The target is a WbqC-like protein.

Target sequence: MAGHQFENAILIESQYFPNIFYYKTLINSDILLIERYEHYQKMSFRNRCYVAGPNGRILLSVPLTHGKNQRTVVKDVKISYDEKWQDLHFKTLLSAYRRSPWFEYFEDQLAALFSQKFTYLLDWNMACFEWVNKRINVTTPVSLTESYRGASELEAGITDMRGTLLPANMESYGEQLPGYTQVFGERTGFLPNLSILDLLFNEGKNCLAHLK

Starting binder: DDDEERFIRDLERELRAAIDKLNRAAGSSSSSAAGRASALQTIKSLIAIAALAGGRFSDDLTEEALFAVRQVGDHFDIDDDDVERHLKAMRSFQ

This is the structural model for those sequences.
Amino acid sequence: MAGHQFENAILIESQYFPNIFYYKTLINSDILLIERYEHYQKMSFRNRCYVAGPNGRILLSVPLTHGKNQRTVVKDVKISYDEKWQDLHFKTLLSAYRRSPWFEYFEDQLAALFSQKFTYLLDWNMACFEWVNKRINVTTPVSLTESYRGASELEAGITDMRGTLLPANMESYGEQLPGYTQVFGERTGFLPNLSILDLLFNEGKNCLAHLK
Amino acid sequence: DDDEERFIRDLERELRAAIDKLNRAAGSSSSSAAGRASALQTIKSLIAIAALAGGRFSDDLTEEALFAVRQVGDHFDIDDDDVERHLKAMRSFQ
């Protein structure tokens, strides 16, 4: 590492609007290192997230030109625009969160984000990530990796979290997170560890208090 | 006139029920083999309903159906070629 003495650095993949536990990890680390050179892995949050709806969780999935089984280096994975997925994701968020306390304040800015087309999944994920980080005032440094390194090649102080936060295990991390009021909570019960968007739209400027 | 309008309304109701079924499956915390099989059957129903409608569904409703198929394909790890074939079939009736 270029002479920096990080005590708690986290190495993890980029995700589409990462979940609350990912953000808890981010806020409580000295630096987040975003993996850029690993190969794409399916059944992960690299191209998808969960938000809350009136009948339970809603999956938002970004379509990829070469599908989910590709072995492409993640920085080179391309988004498919054969579907109007940005329109549908935004309409879903609008419908799901229009009654939340804070969605109205972010609506126009979110629409502007969803109007921008990106060729590469990593670039879209980073645009979404930075959009949220600015609005909840994340101060943790975030850096992209410059090469692929296996777990045995990492310096002391770097915790390898690549491939550990998965759809299959997301609920188990929810027990480490505080609850909050969700739009449909009385109907569905509390849905744990959803996309950070759920927390943002329900708690607004109080997001950081829930992450610490 | 009235019979045709009723027929399309009935098809829309059936399509929305199938879309709702797929959306619930994609939001589920598990991805069982039985759930996967049920989702594949529901996709076949969507395609059949779209064929009977012959392009008379709105663009928005059609996109909702395509979205539901994509979501469930990711949730159950349905083969990429199969998902793309289903999406193309539904688009072909617009």
């Amino acid at each position: 590492m270029a002479g920096h003495q990080f005590e708690n650095a986290i190495l993890i993949e980029s995700q589409y609007f990462p979940n609350i536990f990912y953000y808890k990890t981010l806020i409580n680390s000295d630096i987040l290192l975003i993996e850029r050179y690993e190969h794409y892995q399916k059944m992960s949050f690299r191209n998808r997230c969960y938000v809350a709806g009136p009948n339970g969780r809603i999956l938002l999935s970004v379509p990829l030109t070469h599908g989910k089984n590709q072995r492409t280096v993640v920085k080179d994975v391309k988004i498919s625009y054969d579907e109007k997925w940005q329109d549908l994701h935004f309409k879903t968020l609008l419908s799901a969160y229009r009654r939340s306390p804070w969605f109205e304040y972010f609506e126009d800015q979110l629409a502007a984000l969803f109007s921008q087309k990106f060729t590469y999944l990593l670039d879209w994920n980073m645009a979404c990530f930075e959009w949220v980080n600015k609005r909840i005032n994340v101060t943790t440094p975030v850096s992209l990796t410059e090469s692929y390194r296996g777990a045995s090649e990492l310096e002391a102080g770097i915790t390898d979290m690549r491939g550990t936060l998965l759809p299959a295990n997301m609920e188990s991390y929810g027990e480490q997170l505080p609850g909050y009021t969700q739009v449909f909570g009385e109907r569905t019960g509390f849905l744990p560890n959803l996309s950070i968007l759920d927390l943002l739209f329900n708690e607004g400027k109080n997001c950081l208090a829930h992450l610490k | 006139d009235d019979d045709e309008e009723r027929f399309i309304r009935d098809l829309e109701r059936e399509l929305r029920a199938a879309i709702d079924k797929l959306n619930r499956a994609a939001g589920s915390s598990s991805s069982s083999a039985a759930g996967r099989a049920s989702a594949l059957q529901t996709i076949k129903s969507l395609i059949a309903i779209a064929a009977l409608a012959g392009g008379r569904f709105s663009d928005d409703l059609t996109e909702e159906a395509l979205f539901a198929v994509r979501q469930v394909g990711d949730h159950f790890d349905i083969d990429d070629d199969d998902v793309e074939r289903h999406l193309k079939a539904m688009r072909s009736f617009q």

The structures and binding outcomes described here are computed predictions, with no experimental measurement behind them.

The first mutant puts glutamate in place of the binder's loop residue Asp77 and asparagine in place of Asp80 in helix 4, and the modelled interface deteriorates sharply. Both aspartates form salt bridges with target Lys68, and Asp77 also pairs with target Lys42. Lengthening one acid and neutralizing the other may upset this arrangement, but the mutant has no reliable pose to inspect.

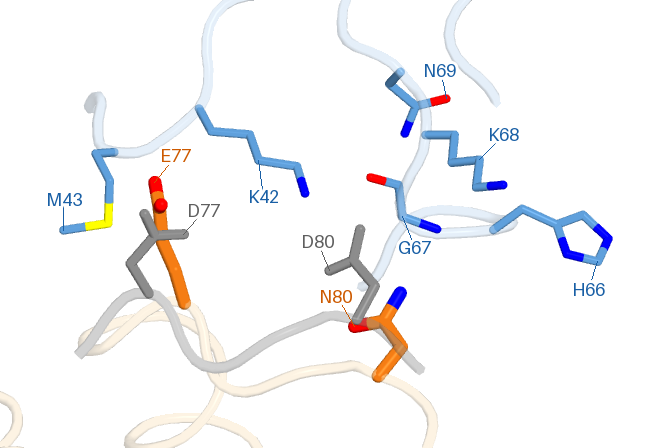
Asp77 to glutamate and Asp80 to asparagine near target Lys42 and Lys68, with old side chains gray, new ones orange and target residues blue. In every panel, a dashed line is a polar contact in that particular model; the text counts only contacts that most of the models share.

Glutamate in place of Ile8 in helix 1, with glutamine in place of Glu63 in helix 3, gives a better predicted binder. Position 8 makes no lasting target contact either way. Glu63 lies against target Lys84 and Leu88, whereas glutamine hydrogen-bonds to the Lys84 backbone, and binder Asp59 gains a salt bridge to that lysine. The added polar contacts may explain the gain. Both substitutions are kept, making this mutant the incumbent, the best design so far.

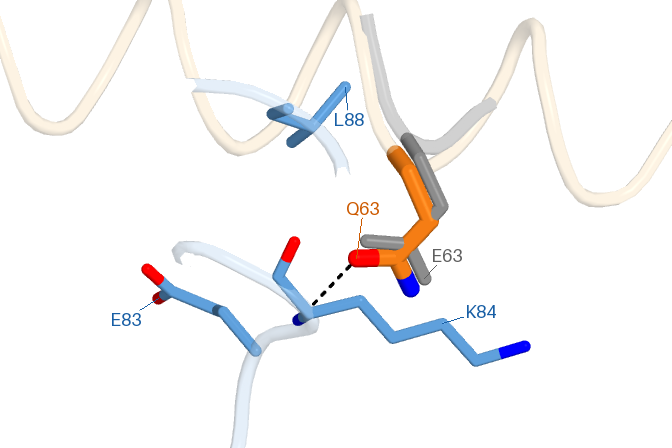
Glu63 to glutamine, beside target Glu83, Lys84 and Leu88.

With proline in place of Gly73 in helix 3 and leucine in place of Arg91 in helix 4, the mutant scores far below the incumbent. Leucine cannot keep the arginine's salt bridge to target Glu83, and proline may distort its helix. The pose shifts, and binder Gly27 and Ser28 lose their backbone hydrogen bonds to target Arg57.

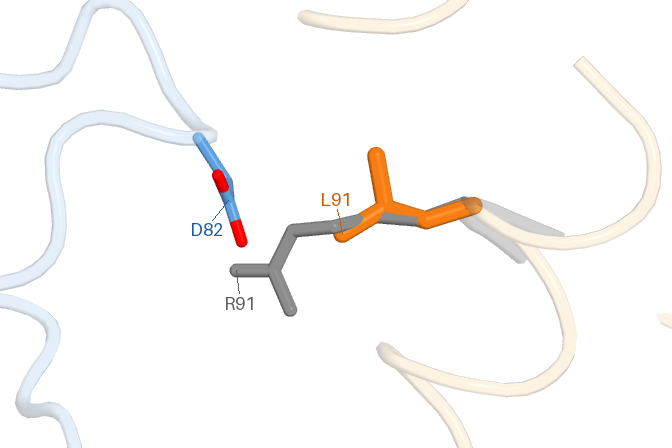
Arg91 to leucine near target Asp82, with the old binder laid onto the new pose.

Aspartate in place of Ser29 and tyrosine in place of Asp79, both in loops, greatly diminish predicted binding. The original residues only graze the target, and their replacements make no lasting contact. The effect may be indirect, since binder Ser28 loses its bond to target Arg57 and binder Asp80 leaves target Gly67.

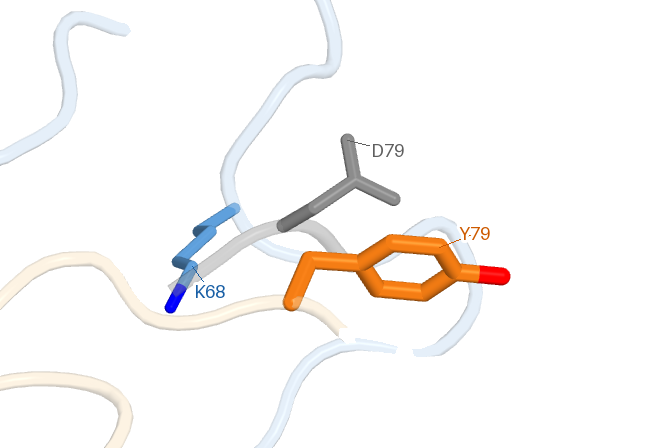
Asp79 to tyrosine, near target Lys68.

Isoleucine in place of Gln71 and aspartate in place of His75, both in helix 3, yield a much poorer predicted binder. Gln71 hydrogen-bonds to the backbone of target Leu59 and Ser61, which isoleucine's side chain cannot do, while His75 only brushes the target. No dependable pose emerges, so the cause remains open.

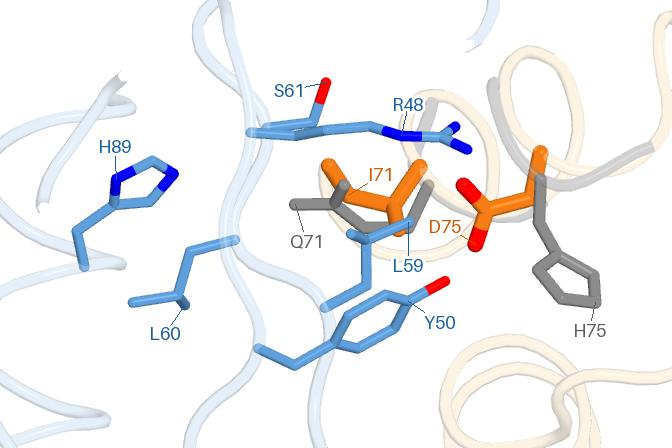
Gln71 to isoleucine and His75 to aspartate, laid onto the earlier pose near target Arg48, Tyr50, Leu59 and Ser61.

When helix 3 takes tyrosine in place of Asp59 and asparagine in place of Arg70, the modelled interface deteriorates severely. Asp59 pairs with target Lys84, and Arg70 rests on target Pro63 while pairing with target Glu83. Removing both charges plausibly costs these salt bridges, though the mutant's placement is too uncertain to tell.

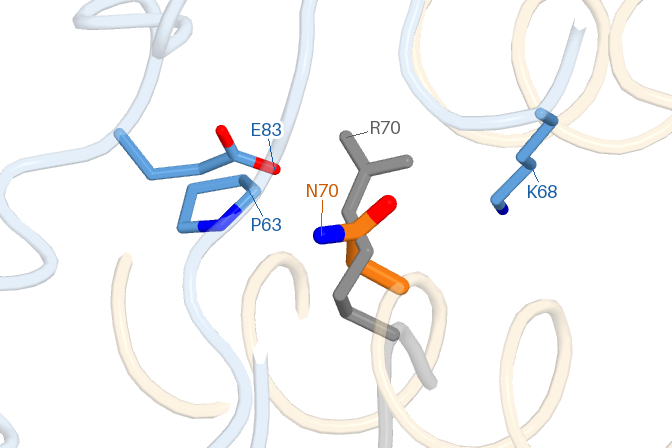
Arg70 to asparagine, with target Pro63, Lys68 and Glu83.

A helix 4 mutant with tyrosine in place of Leu87 and histidine in place of Arg91 scores well below the incumbent. Position 87 stays at the fringe of the interface. Histidine, shorter than arginine and mostly neutral, loses the salt bridge to target Glu83, again suggesting a role for a long cation here.

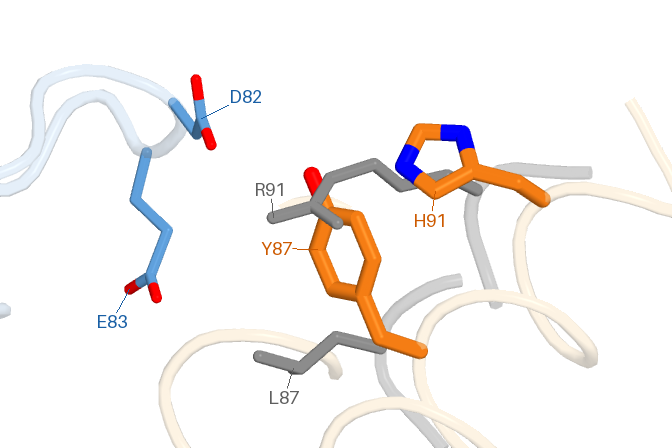
Arg91 to histidine and Leu87 to tyrosine, near target Asp82 and Glu83.

Alanine in place of both Asp77 and Ile78 is predicted to diminish binding greatly, and leaves no trustworthy pose. In the incumbent, Asp77 lies against target Lys42, Met43 and Lys68, and the Ile78 backbone hydrogen-bonds to that last lysine. Trimming both side chains may remove packing and change the loop's shape.

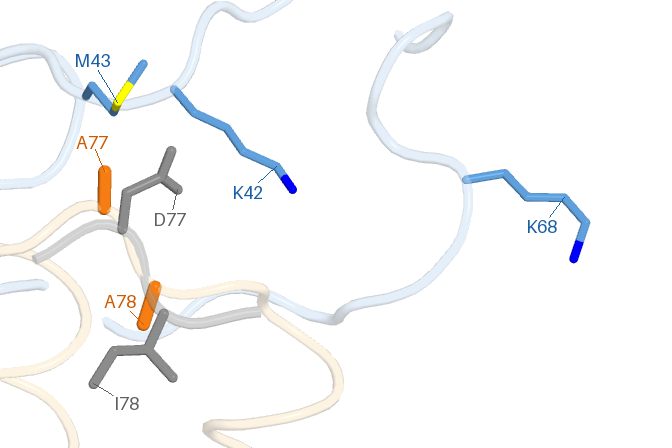
Asp77 and Ile78 to alanine, beside target Lys42, Met43 and Lys68.

Leucine in place of Arg70, together with methionine in place of Asp79, makes a far poorer predicted binder. Leucine still meets target Pro63 but cannot pair with target Glu83, and methionine merely skims target His66. Binder Asp59 and Gln63 also lose their polar contacts with target Lys84. Hydrophobic contact alone may be insufficient at position 70.

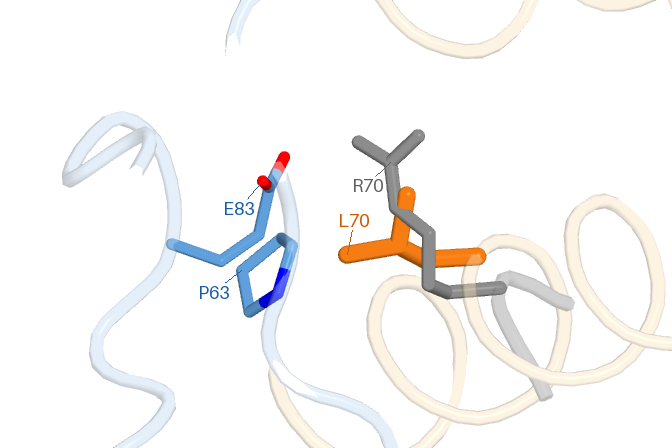
Arg70 to leucine, with target Pro63 and Glu83.

The modelled interface deteriorates markedly with asparagine in place of Asp60 in helix 3 and phenylalanine in place of Arg70. The ring spreads over target Ser61, Val62 and Pro63, but the salt bridges from position 70 to target Glu83 and from position 60 to target Lys91 disappear. The extra packing apparently does not make up for them.

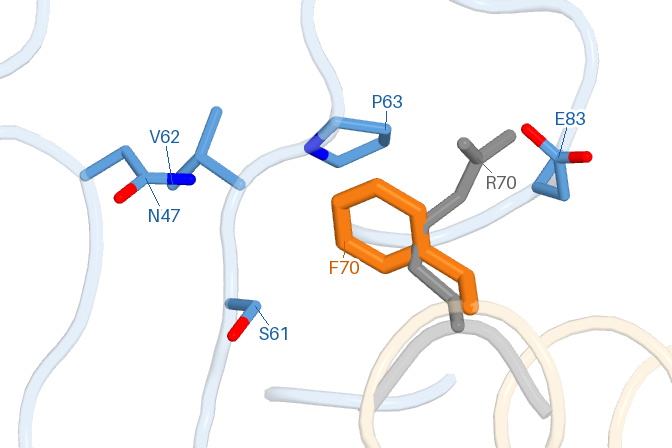
Arg70 to phenylalanine, with target Ser61, Val62, Pro63 and Glu83.

Tyrosine in place of Phe67 and isoleucine in place of Val72, both in helix 3, improve the modelled interface. Tyrosine retains the ring's contact with target Leu88 and His89, adds target Trp85, and hydrogen-bonds to His89 and the target's Ser61 backbone. Position 72 makes no lasting target contact, so the new hydroxyl is the likelier, though unproven, cause. Both substitutions enter the incumbent.

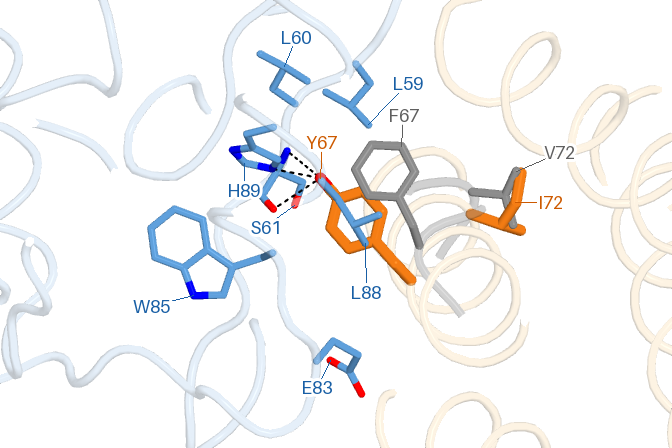
Phe67 to tyrosine and Val72 to isoleucine, with target Ser61, Trp85, Leu88 and His89.

Arginine in place of the loop residue Ser31, with valine in place of Gln71, is predicted to boost binding. Where serine had no lasting contact, arginine hydrogen-bonds to target Tyr50, despite the like charge of target Arg48 nearby. Valine gives up glutamine's hydrogen bonds but still rests on target Leu59, and binder Asp74 gains a bond to target Asn47. Glutamine's bonds are thus dispensable in this setting, and the mutant becomes the incumbent.

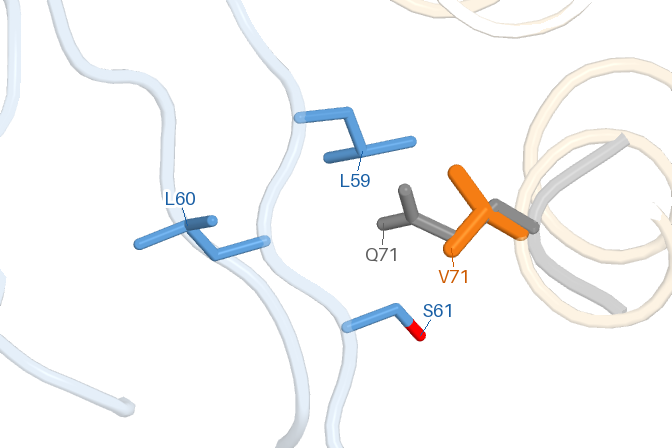
Gln71 to valine, beside target Leu59, Leu60 and Ser61.

With arginine in place of Gln63 and tyrosine in place of Asp79, the design scores far below the incumbent. Arginine trades the hydrogen bond to the target's Lys84 backbone for one to the target's Asp82 backbone, and brings a positive charge close to Lys84. Tyrosine now lies against target Lys42 and Lys68. Repulsion, or loss of an acid near these lysines, may outweigh the new contacts.

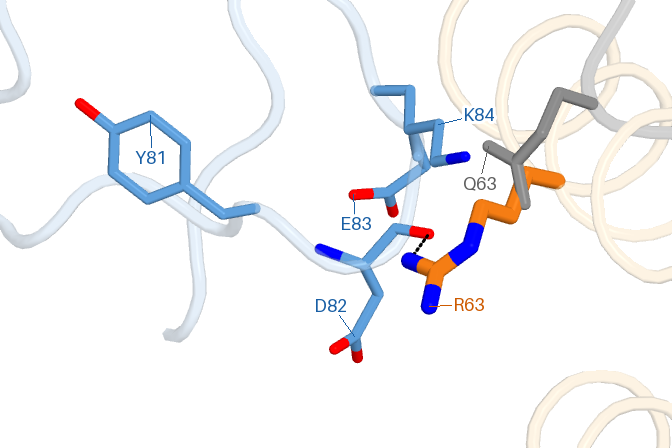
Gln63 to arginine, with target Asp82, Glu83 and Lys84.

Tryptophan in place of Arg31 and asparagine in place of Asp77 leave predicted binding essentially unchanged, and the incumbent stays. Tryptophan exchanges the bond to target Tyr50 for packing on target Pro167 and Ala168. Asparagine retains only target Met43, while binder Asp80 takes over the salt bridge to target Lys42. Gains and losses may cancel, but the charge at 77 is evidently not always required.

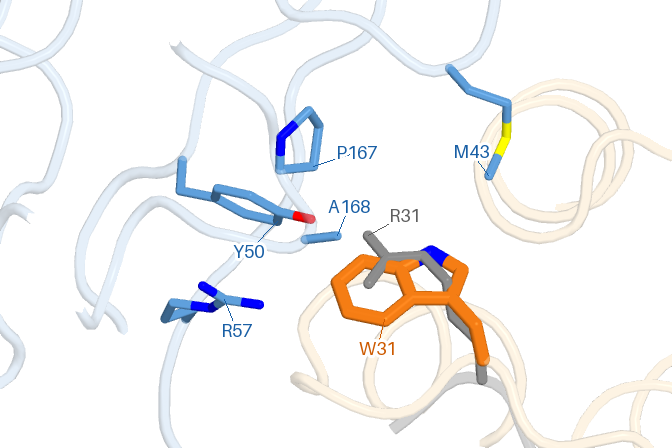
Arg31 to tryptophan, with target Tyr50, Pro167 and Ala168.

A much poorer predicted binder results from aspartate in place of Gly27 in helix 1 and glutamine in place of Asp77. Position 27 keeps its bond to target Arg57 and adds contacts with target Ile58 and Leu59, but binder Arg24, Ala26 and Arg31 lose contacts. Glutamine holds only target Met43, just as asparagine did, so its greater length or crowding at 27 may explain the difference.

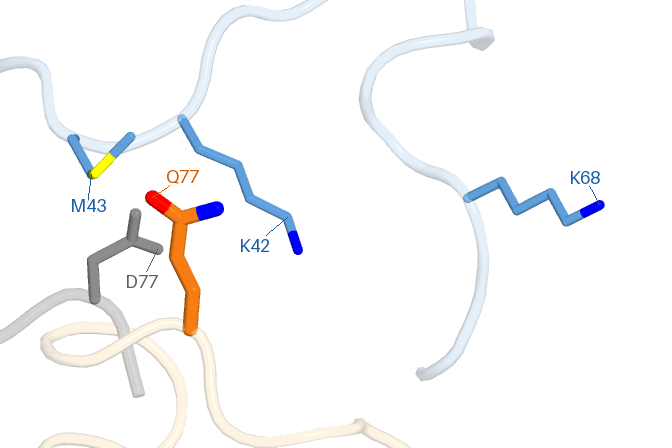
Asp77 to glutamine, near target Lys42, Met43 and Lys68.

Phenylalanine in place of Tyr67 and proline in place of Asp79 strongly diminish predicted binding. Without its hydroxyl, the ring loses the hydrogen bonds to target Ser61 and His89. Proline may also reshape the loop, since its neighbors Asp77 and Ile78 lose contacts with target Lys68.

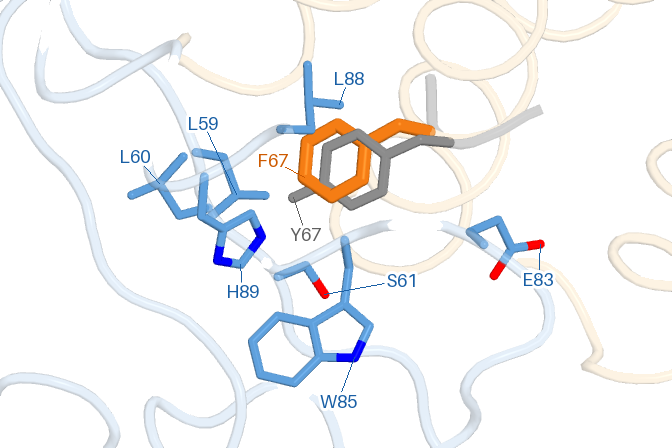
Tyr67 to phenylalanine, with target Ser61, Trp85, Leu88 and His89.

Glutamine in place of Tyr67, with valine in place of Ile78, scores below the incumbent. Glutamine retains only the contact with target Leu88, and position 78 loses its backbone bond to target Lys68. A flexible amide seems not to reproduce tyrosine's combination of ring packing and hydrogen bonding.

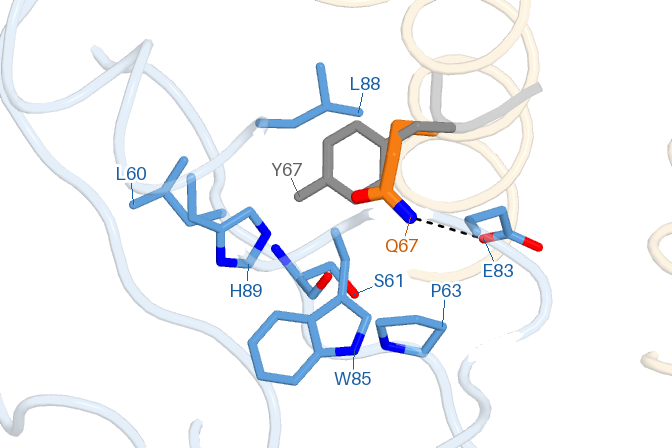
Tyr67 to glutamine, with target Ser61, Trp85, Leu88 and His89.

The best design overall is the incumbent carrying Glu8, Arg31, Gln63, Tyr67, Val71 and Ile72. It scores far above the starting binder, and its interface is modelled with confidence.

Final binder: DDDEERFERDLERELRAAIDKLNRAAGSSSRSAAGRASALQTIKSLIAIAALAGGRFSDDLTQEALYAVRVIGDHFDIDDDDVERHLKAMRSFQ

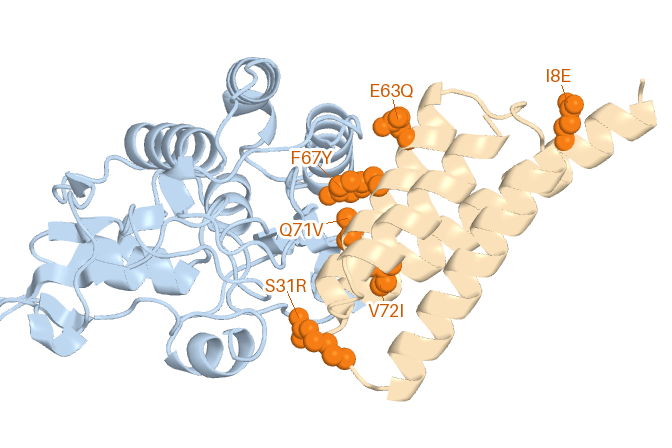
The final complex, with the target pale blue, the binder pale orange and side chains that differ from the start as orange spheres.

Every mutant carries paired substitutions, so preferences at single positions are inferences. The predictions favor a binder whose helix 3 offers tyrosine at 67 to target Trp85, Leu88 and His89, a neutral amide at 63 to the target's Lys84 backbone, and valine at 71 to target Leu59. They favor arginines at 70 and 91 facing target Glu83, Asp74 bonding to target Asn47 and Ser61, and the backbone of Gly27 and Ser28 bonding to target Arg57.

Around target Lys42 and Lys68, they favor the binder's acidic stretch from Asp77 to Asp80, including Ile78. Asparagine at 77 is tolerated when paired with tryptophan at 31, a position that accepts either that ring or arginine. The changes to avoid are those found only in poorer predicted binders: removing either arginine facing target Glu83, placing a cation at 63, lengthening residue 77, introducing proline at 73, and replacing Asp79, slight as its direct contact is.